Substitutions in a nanobody against an amino acid-binding protein

The target is an amino acid-binding protein from Eubacteriales, possibly a single domain of it.

Target sequence: MIAQISIFAENRKGAMRKLTDVLGNAGIDIIALVTNDSAEFGIVRMIVSDPALAEKRLAQSGYMVHKDLVMAVDLEDRPGGLNRLLASIDESNTNIDYLYISYDRALSVPIAVIHSGDLEELEQCLKNQGYHVRSTGNFI

Starting nanobody, numbered sequentially along the chain: QVQLQESGGGLVQPGGSLRLSCAASGTNLSLVFMGWYRQAPGKERELVASISDNGKTIYAESVEGRFTISRDNVKNTLYLQMNSLKPEDTAMYYCRDIFRSSWGQGTQVTVSS

Folding the sequences together gives this model.
């Protein structure tokens, strides 16, 4: 399990730059980021080097921000790796709320980041199938 | 598990009002960020209003000044007061635990003469 920061953001010119300036000024690295755009608002989800400080500094800057747990799992770096992971998840009795892809540059390993209401059950299922599930220290 | 149930939709004439309710279980609404979203036929789901755990609110431009989001922490219920309704407000309305991606089943609002 690793920590993720979710930020509710307006889709305005310069909004992402202002958000990342807050983190950069606090000395916080962004490891992974995904955004879901909509007409006026979106959710920015990110993995950062210091989640507690990031949450604090973003909240102090007036952002709606939340810290939650996600699972990070190593993917096979060949065609069909994500589909095989999804097939393994389908064998469990768990649902995925969302998923995005990141990359560990030091190890050259693609990473699936997964949010679910049943992270402990999902983690055990994937470990039993031989997947490597990352802890907070291993990804950052 | 978080469960969200919307109610209070219906048919209303232009200029009318409705109050939507969202009953929550498995979560404490005073501790989470909640939103109302809507989806008109053939359109993408869009945010209408949101409320933070400390009561800060944000509204879409199309509804600002007409709609009010609120919550009752005793009843664990989220509300959307919709005034001065227009035909373009016709949609399925959903409540959401924004950051946990939990959705209700929706309640239909139809504004027509």
């Amino acid at each position: 399990m690793i920590a993720q920061i979710s930020i509710f953001a307006e889709n305005r010119k310069g909004a992402m730059r202002k958000l990342t300036d807050v983190l950069g000024n606090a000395g916080i690295d962004i490891i992974a980021l995904v955004t879901n755009d909509s007409a006026e608002f979106g959710i920015v989800r990110m993995i950062v080097s210091d989640p507690a400080l990031a949450e604090k500094r973003l909240a102090q800057s007036g952002y709606m921000v939340h810290k939650d747990l996600v699972m990070a799992v190593d993917l096979e770096d060949r065609p069909g790796g994500l589909n095989r992971l999804l097939a393994s998840i389908d064998e469990s009795n768990t649902n995925i709320d969302y998923l995005y892809i990141s990359y560990d540059r030091a190890l050259s390993v693609p990473i699936a980041v997964i949010h679910s209401g049943d992270l402990e059950e999902l983690e055990q299922c994937l470990k039993n199938q031989g997947y490597h599930v990352r802890s907070t220290g291993n990804f950052i | 598990q978080v469960q969200l149930q919307e109610s209070g939709g219906g048919l209303v004439q232009p200029g009318g009002s409705l109050r939507l309710s969202c009953a929550a279980s498995g979560t404490n609404l005073s501790l989470v960020f909640m939103g109302w979203y809507r989806q008109a036929p053939g359109k993408e789901r869009e945010l209408v209003a949101s409320i933070s755990d400390n009561g800060k609110t944000i509204y879409a431009e199309s509804v600002e000044g007409r709609f009010t989001i609120s919550r009752d922490n005793v009843k664990n219920t989220l509300y959307l007061q919709m005034n001065s309704l227009k035909p373009e407000d016709t949609a399925m309305y959903y409540c959401r635990d924004i950051f946990r991606s939990s959705w209700g089943q929706g309640t239909q609002v139809t504004v027509s003469s």

Every structure and binding effect here is a computed prediction, and nothing has been measured.

The first trial is S to K at position 50, in the binder's CDR2. The starting design, our first reference, has no reliably modelled placement on the target, so S50 has no known partners. The variant is predicted to perform worse than the reference. It has no reliable placement either, so contacts cannot explain the drop, and serine stays.

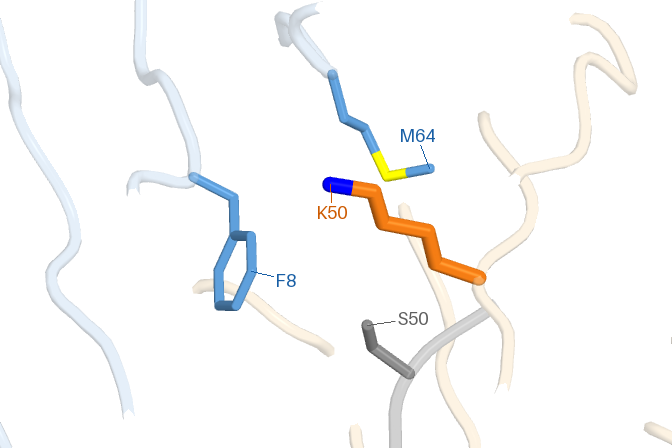
S to K at position 50 near target F8 and M64, with the old side chain gray, the new one orange and target residues blue, as in all the close-ups. Dashes in these pictures mark polar contacts in a single prediction; some don't hold up in repeat predictions, and the text doesn't count them.

Next is F to L at position 33, in CDR1, where the old residue again has no assignable contacts. Our model suggests that this substitution enhances recognition of the target. The binder now settles into a defined position, with L33 against target F8 and M64. Leucine is still hydrophobic but smaller and more flexible than phenylalanine, so it probably fits this nonpolar patch more easily. This design becomes the reference.

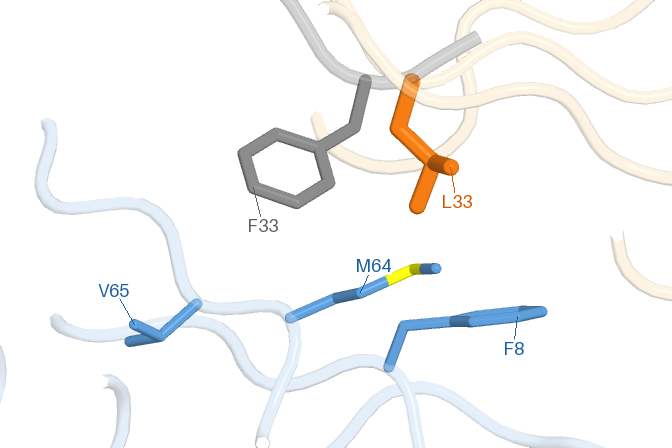
F to L at position 33, with target F8, M64 and V65.

The third trial is F to W at position 99, in CDR3. F99 lies against target S6, I7, F8, M64, V65 and H66, mostly strand residues, and its backbone hydrogen-bonds to target R45. The modelled complex is likely tighter than with the reference. W99 keeps all those partners, and binder Q1 gains a hydrogen bond to target N95. The larger indole ring plausibly covers the same surface more fully, and it is carried forward.

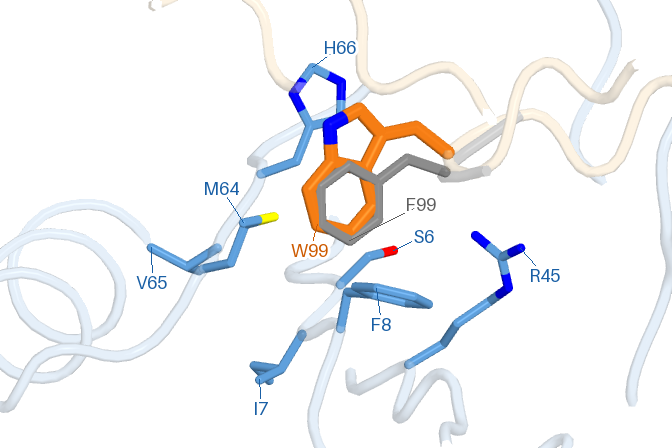
F to W at position 99, with target S6, I7, F8, R45, M64, V65 and H66.

The fourth trial pairs L to I at position 33 with R to I at position 100. L33 touches target F8 and M64, while R100, in CDR3, rests on target H115. Binding drops sharply, per the model. I33 reaches only M64, and I100 has no lasting partner. Binder W99 picks up target I43 but loses its backbone bond to R45, while binder I98 loses I43 and Q1 loses N95. Isoleucine branches close to the backbone and may lack the reach needed at either site, but the blame cannot be divided. Neither is kept.

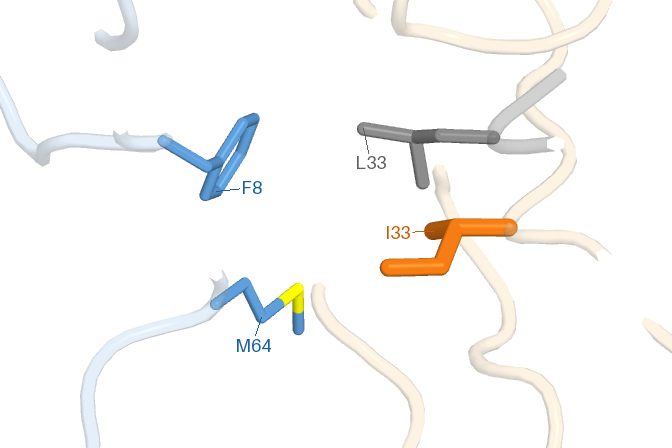
L to I at position 33, with target F8 and M64.

The fifth trial is W to Y at position 99, replacing the ring that spans target S6 to F8 and M64 to H66. The predicted effect on binding is strongly unfavorable. The binder can no longer be placed with confidence. Smaller size alone is an unlikely reason, since phenylalanine held this site. More likely, tyrosine's hydroxyl ends up where it has no room or no hydrogen-bond partner. W99 stays.

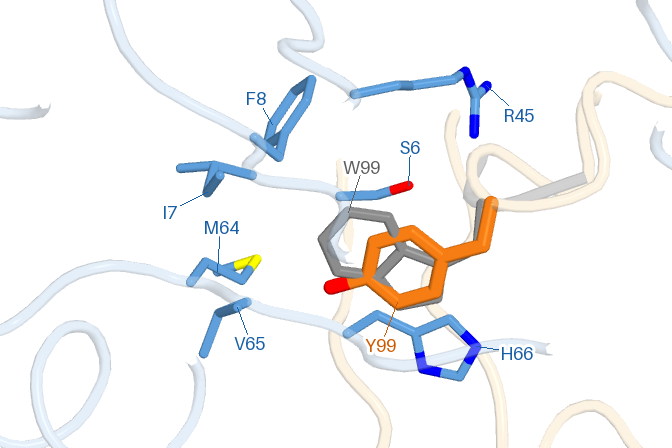
W to Y at position 99, overlaid on the reference pose, with target S6, I7, F8, R45, M64, V65 and H66.

The sixth trial combines I to V at position 58, in CDR2, with I to F at position 98, in CDR3. I58 contacts target F41, and I98 contacts target F8 and I43. The variant is predicted to perform far worse than the reference, and no dependable binding arrangement emerges. Valine could leave a gap beside F41, or the new ring could crowd F8 and I43, and this pair cannot tell us which. Both isoleucines remain.

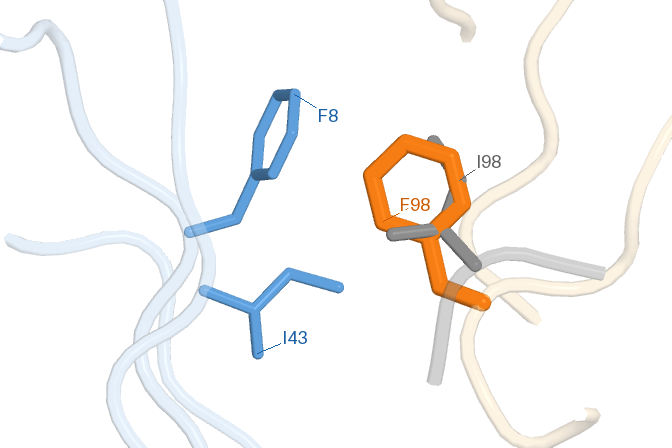
I to F at position 98, overlaid on the reference pose, with target F8 and I43.

The seventh trial is V to I at position 32, in CDR1, plus S to N at position 50. V32 makes no consistent contact with the target, and S50 only grazes target F8. Our model suggests that the pair improves recognition. I32 stays off the interface, but N50 now sits against F8 and M64, and binder K56 gains a hydrogen bond to the backbone of target G62. Asparagine may fill space that serine leaves empty, though an indirect contribution from I32 is possible. Both substitutions enter the reference.

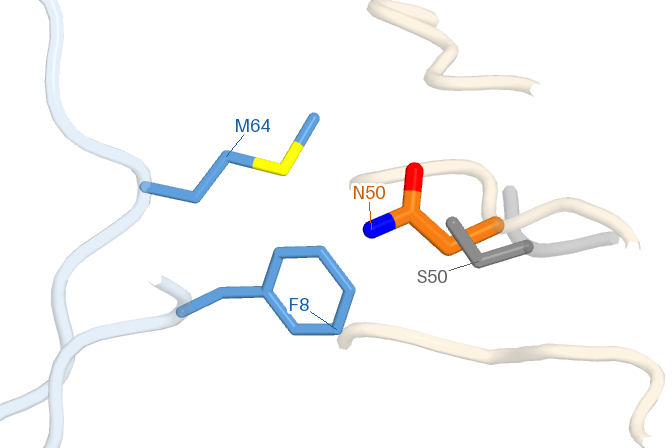
S to N at position 50, with target F8 and M64.

The eighth trial makes L to P at position 33 and K to R at position 56, in CDR2. L33 leans on target F8 and M64, and K56 lies along M64 while bonding to the G62 backbone. The predicted complex is likely much looser than with the reference. Neither new residue holds a contact. Binder N50 loses F8 and M64, and binder I58 loses M64, although W99 gains I43. Proline has a short side chain and no backbone NH, so it could distort this part of the binder, but it is not tested alone. The pair is dropped.

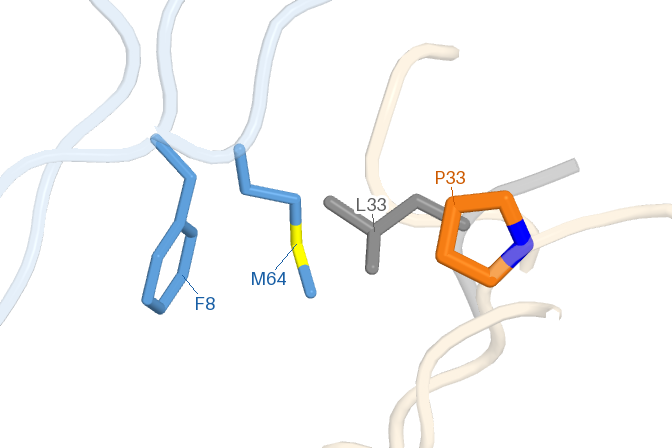
L to P at position 33, with target F8 and M64.

The ninth trial is R to L at position 100. In the current reference, R100 forms a salt bridge with target D97 and rests on target H115. Binding falls, per the model. L100 still touches D97, but it cannot pair with the charge and no longer reaches H115. This site appears to suit a long, positive side chain, which would also fit the earlier result with isoleucine. R100 is retained.

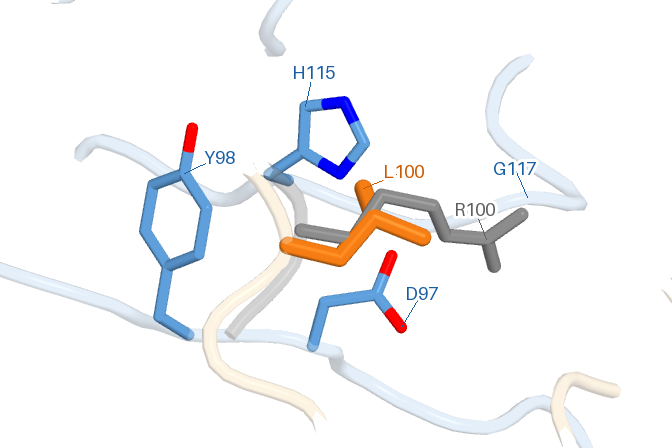
R to L at position 100, with target D97, Y98, H115 and G117.

The tenth trial is L to I at position 29, in CDR1, together with K to R at position 56. L29 has no regular target partner, and K56 engages the target loop at G62 and M64. The computed call on binding is favorable. I29 remains out of contact and R56 has the same partners as lysine, so the contacts do not explain the gain, and neither substitution can claim it alone. Arginine is evidently tolerated here, which points to proline as the likelier problem in the eighth trial. I29 and R56 both join the reference.

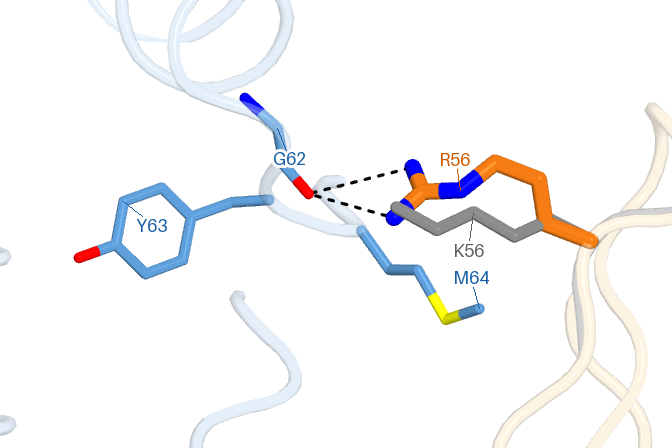
K to R at position 56, with target G62, Y63 and M64.

The eleventh trial is W to K at position 99, where tryptophan covers the target surface around F8 and M64 and bonds through its backbone to R45. The variant is predicted to perform far worse than the reference, and its position on the target becomes uncertain. Lysine offers no flat ring and would bring a positive charge close to R45. Along with the tyrosine result, this suggests a need for a broad, largely nonpolar ring without a polar tip. The reference is unchanged.

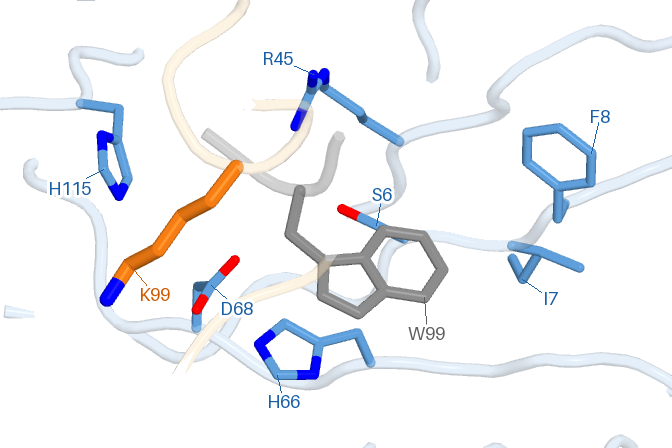
W to K at position 99, with target S6, I7, F8, R45, H66, D68 and H115.

The twelfth trial is N to Y at position 50, where asparagine touches target F8 and M64. Our model suggests that this severely hinders recognition. Y50 keeps only F8. Binder R56 loses its bond to G62, binder I58 loses F8 and F41, and binder E46 comes near target E40, another negative charge. The bulky ring probably pushes the neighboring CDR2 residues away from their partners, and too much length might also account for the earlier lysine result. N50 stays.

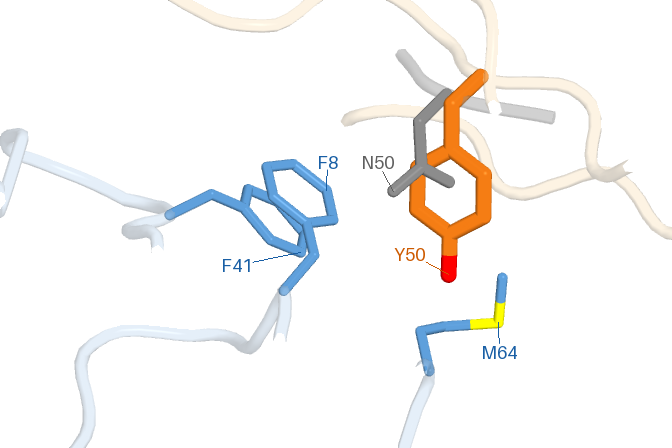
N to Y at position 50, with target F8, F41 and M64.

The thirteenth trial joins T to F at position 57 with I to M at position 58, both in CDR2. T57 just brushes target M64, while I58 now nestles against F8, F41 and M64. The modelled complex is likely looser than with the reference. Both new residues keep the old partners, so the contacts give no explanation. Methionine's extra flexibility or a poorly accommodated ring at 57 could be responsible. Neither is adopted.

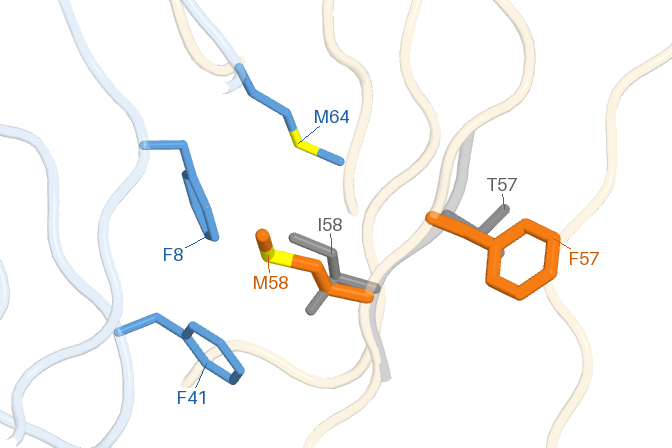
I to M at position 58 and T to F at position 57, with target F8, F41 and M64.

The fourteenth trial is N to S at position 50, putting the original residue back in place of the one touching target F8 and M64. Binding drops, per the model. S50 makes only glancing contact with F8, and binder R56 loses its hydrogen bond to target G62. Because I32 is still present, this isolates a benefit of asparagine, which seems large enough to fill the space and small enough to let residue 56 reach the target loop. Asparagine is kept.

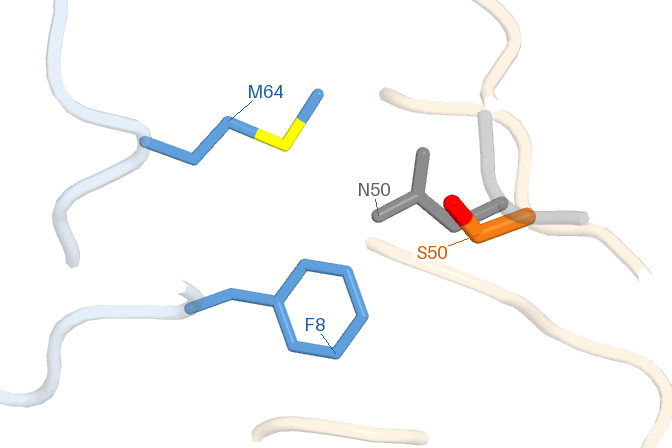
N to S at position 50, with target F8 and M64.

The fifteenth trial is T to I at position 57, where threonine only skims target M64. The predicted effect on binding is neutral. I57 makes the same faint contact, so the added hydrophobicity probably has little target surface to work with. The reference keeps T57.

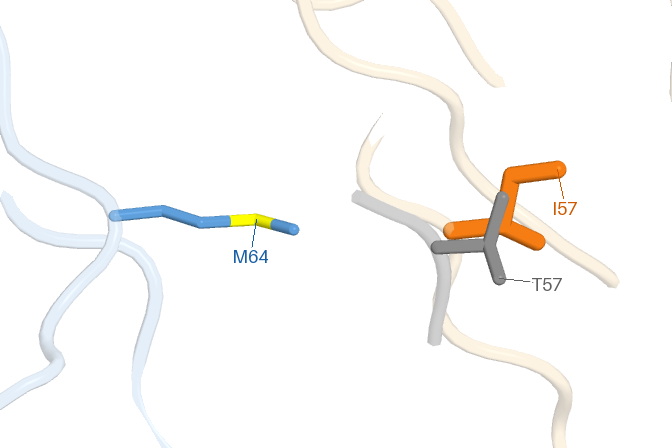
T to I at position 57, with target M64.

The sixteenth trial combines W to Y at position 99 with S to H at position 101, in CDR3. W99 covers target S6 to F8 and M64 to H66, and both its backbone and S101 hydrogen-bond to target R45. The variant is predicted to perform far worse than the reference, with no trustworthy placement. Tyrosine alone already had that effect, so all we learn about histidine is that it does not rescue it. Neither is kept.

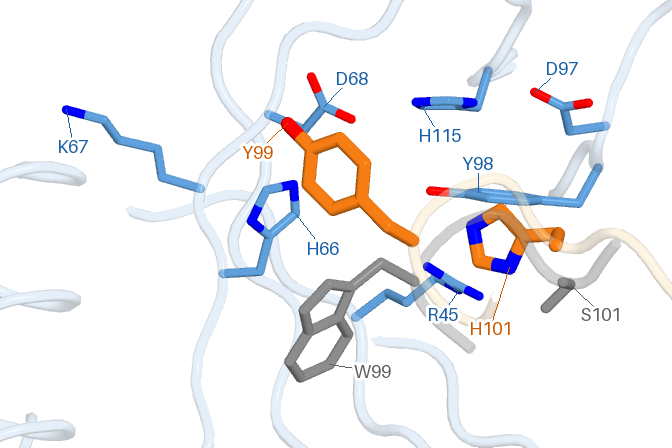
W to Y at position 99 and S to H at position 101, overlaid on the reference pose, with target R45, H66, K67, D68, D97, Y98 and H115.

The best design overall is the one from the tenth trial, carrying I29, I32, L33, N50, R56 and W99. It has a confidently modelled interface and is predicted to bind far better than the starting nanobody.

Final sequence: QVQLQESGGGLVQPGGSLRLSCAASGTNISLILMGWYRQAPGKERELVANISDNGRTIYAESVEGRFTISRDNVKNTLYLQMNSLKPEDTAMYYCRDIWRSSWGQGTQVTVSS

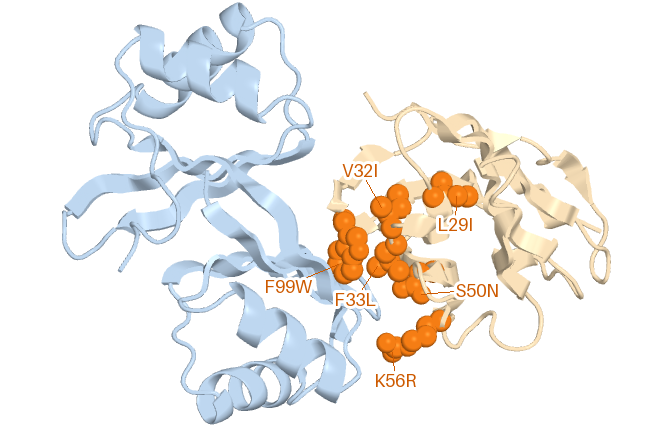
The whole final complex, with the target pale blue, the binder pale orange and the side chains that differ from the start as orange spheres.

The predictions favor a binder that closely covers the target's hydrophobic patch at F8, F41, I43 and M64. Tryptophan at binder position 99 is preferred, with phenylalanine workable. Around it sit the medium-sized aliphatic residues L33, I58 and I98, plus the untested framework residue L47, which touches target F8 and F41. Position 50 favors asparagine over smaller or much larger side chains.

At the edges, the predictions favor polar partners: arginine or lysine at binder position 56 for the target's G62 backbone, and arginine at 100 for target D97 and H115. Binder S101 and the backbone of W99 bond to target R45. Binder positions 29, 32 and 57 make little or no direct contact. Like charges remain close between binder E61 and target E40, which also share a backbone hydrogen bond, and between binder R96 and target R45, but no trial tests relieving them.

The models argue against tyrosine or lysine at binder positions 99 and 50, serine at 50, phenylalanine at 33, and a nonpolar replacement for R100. Isoleucine or proline at 33, valine or methionine at 58, and phenylalanine at 57 or 98 also warrant caution, though each fares poorly only alongside another substitution.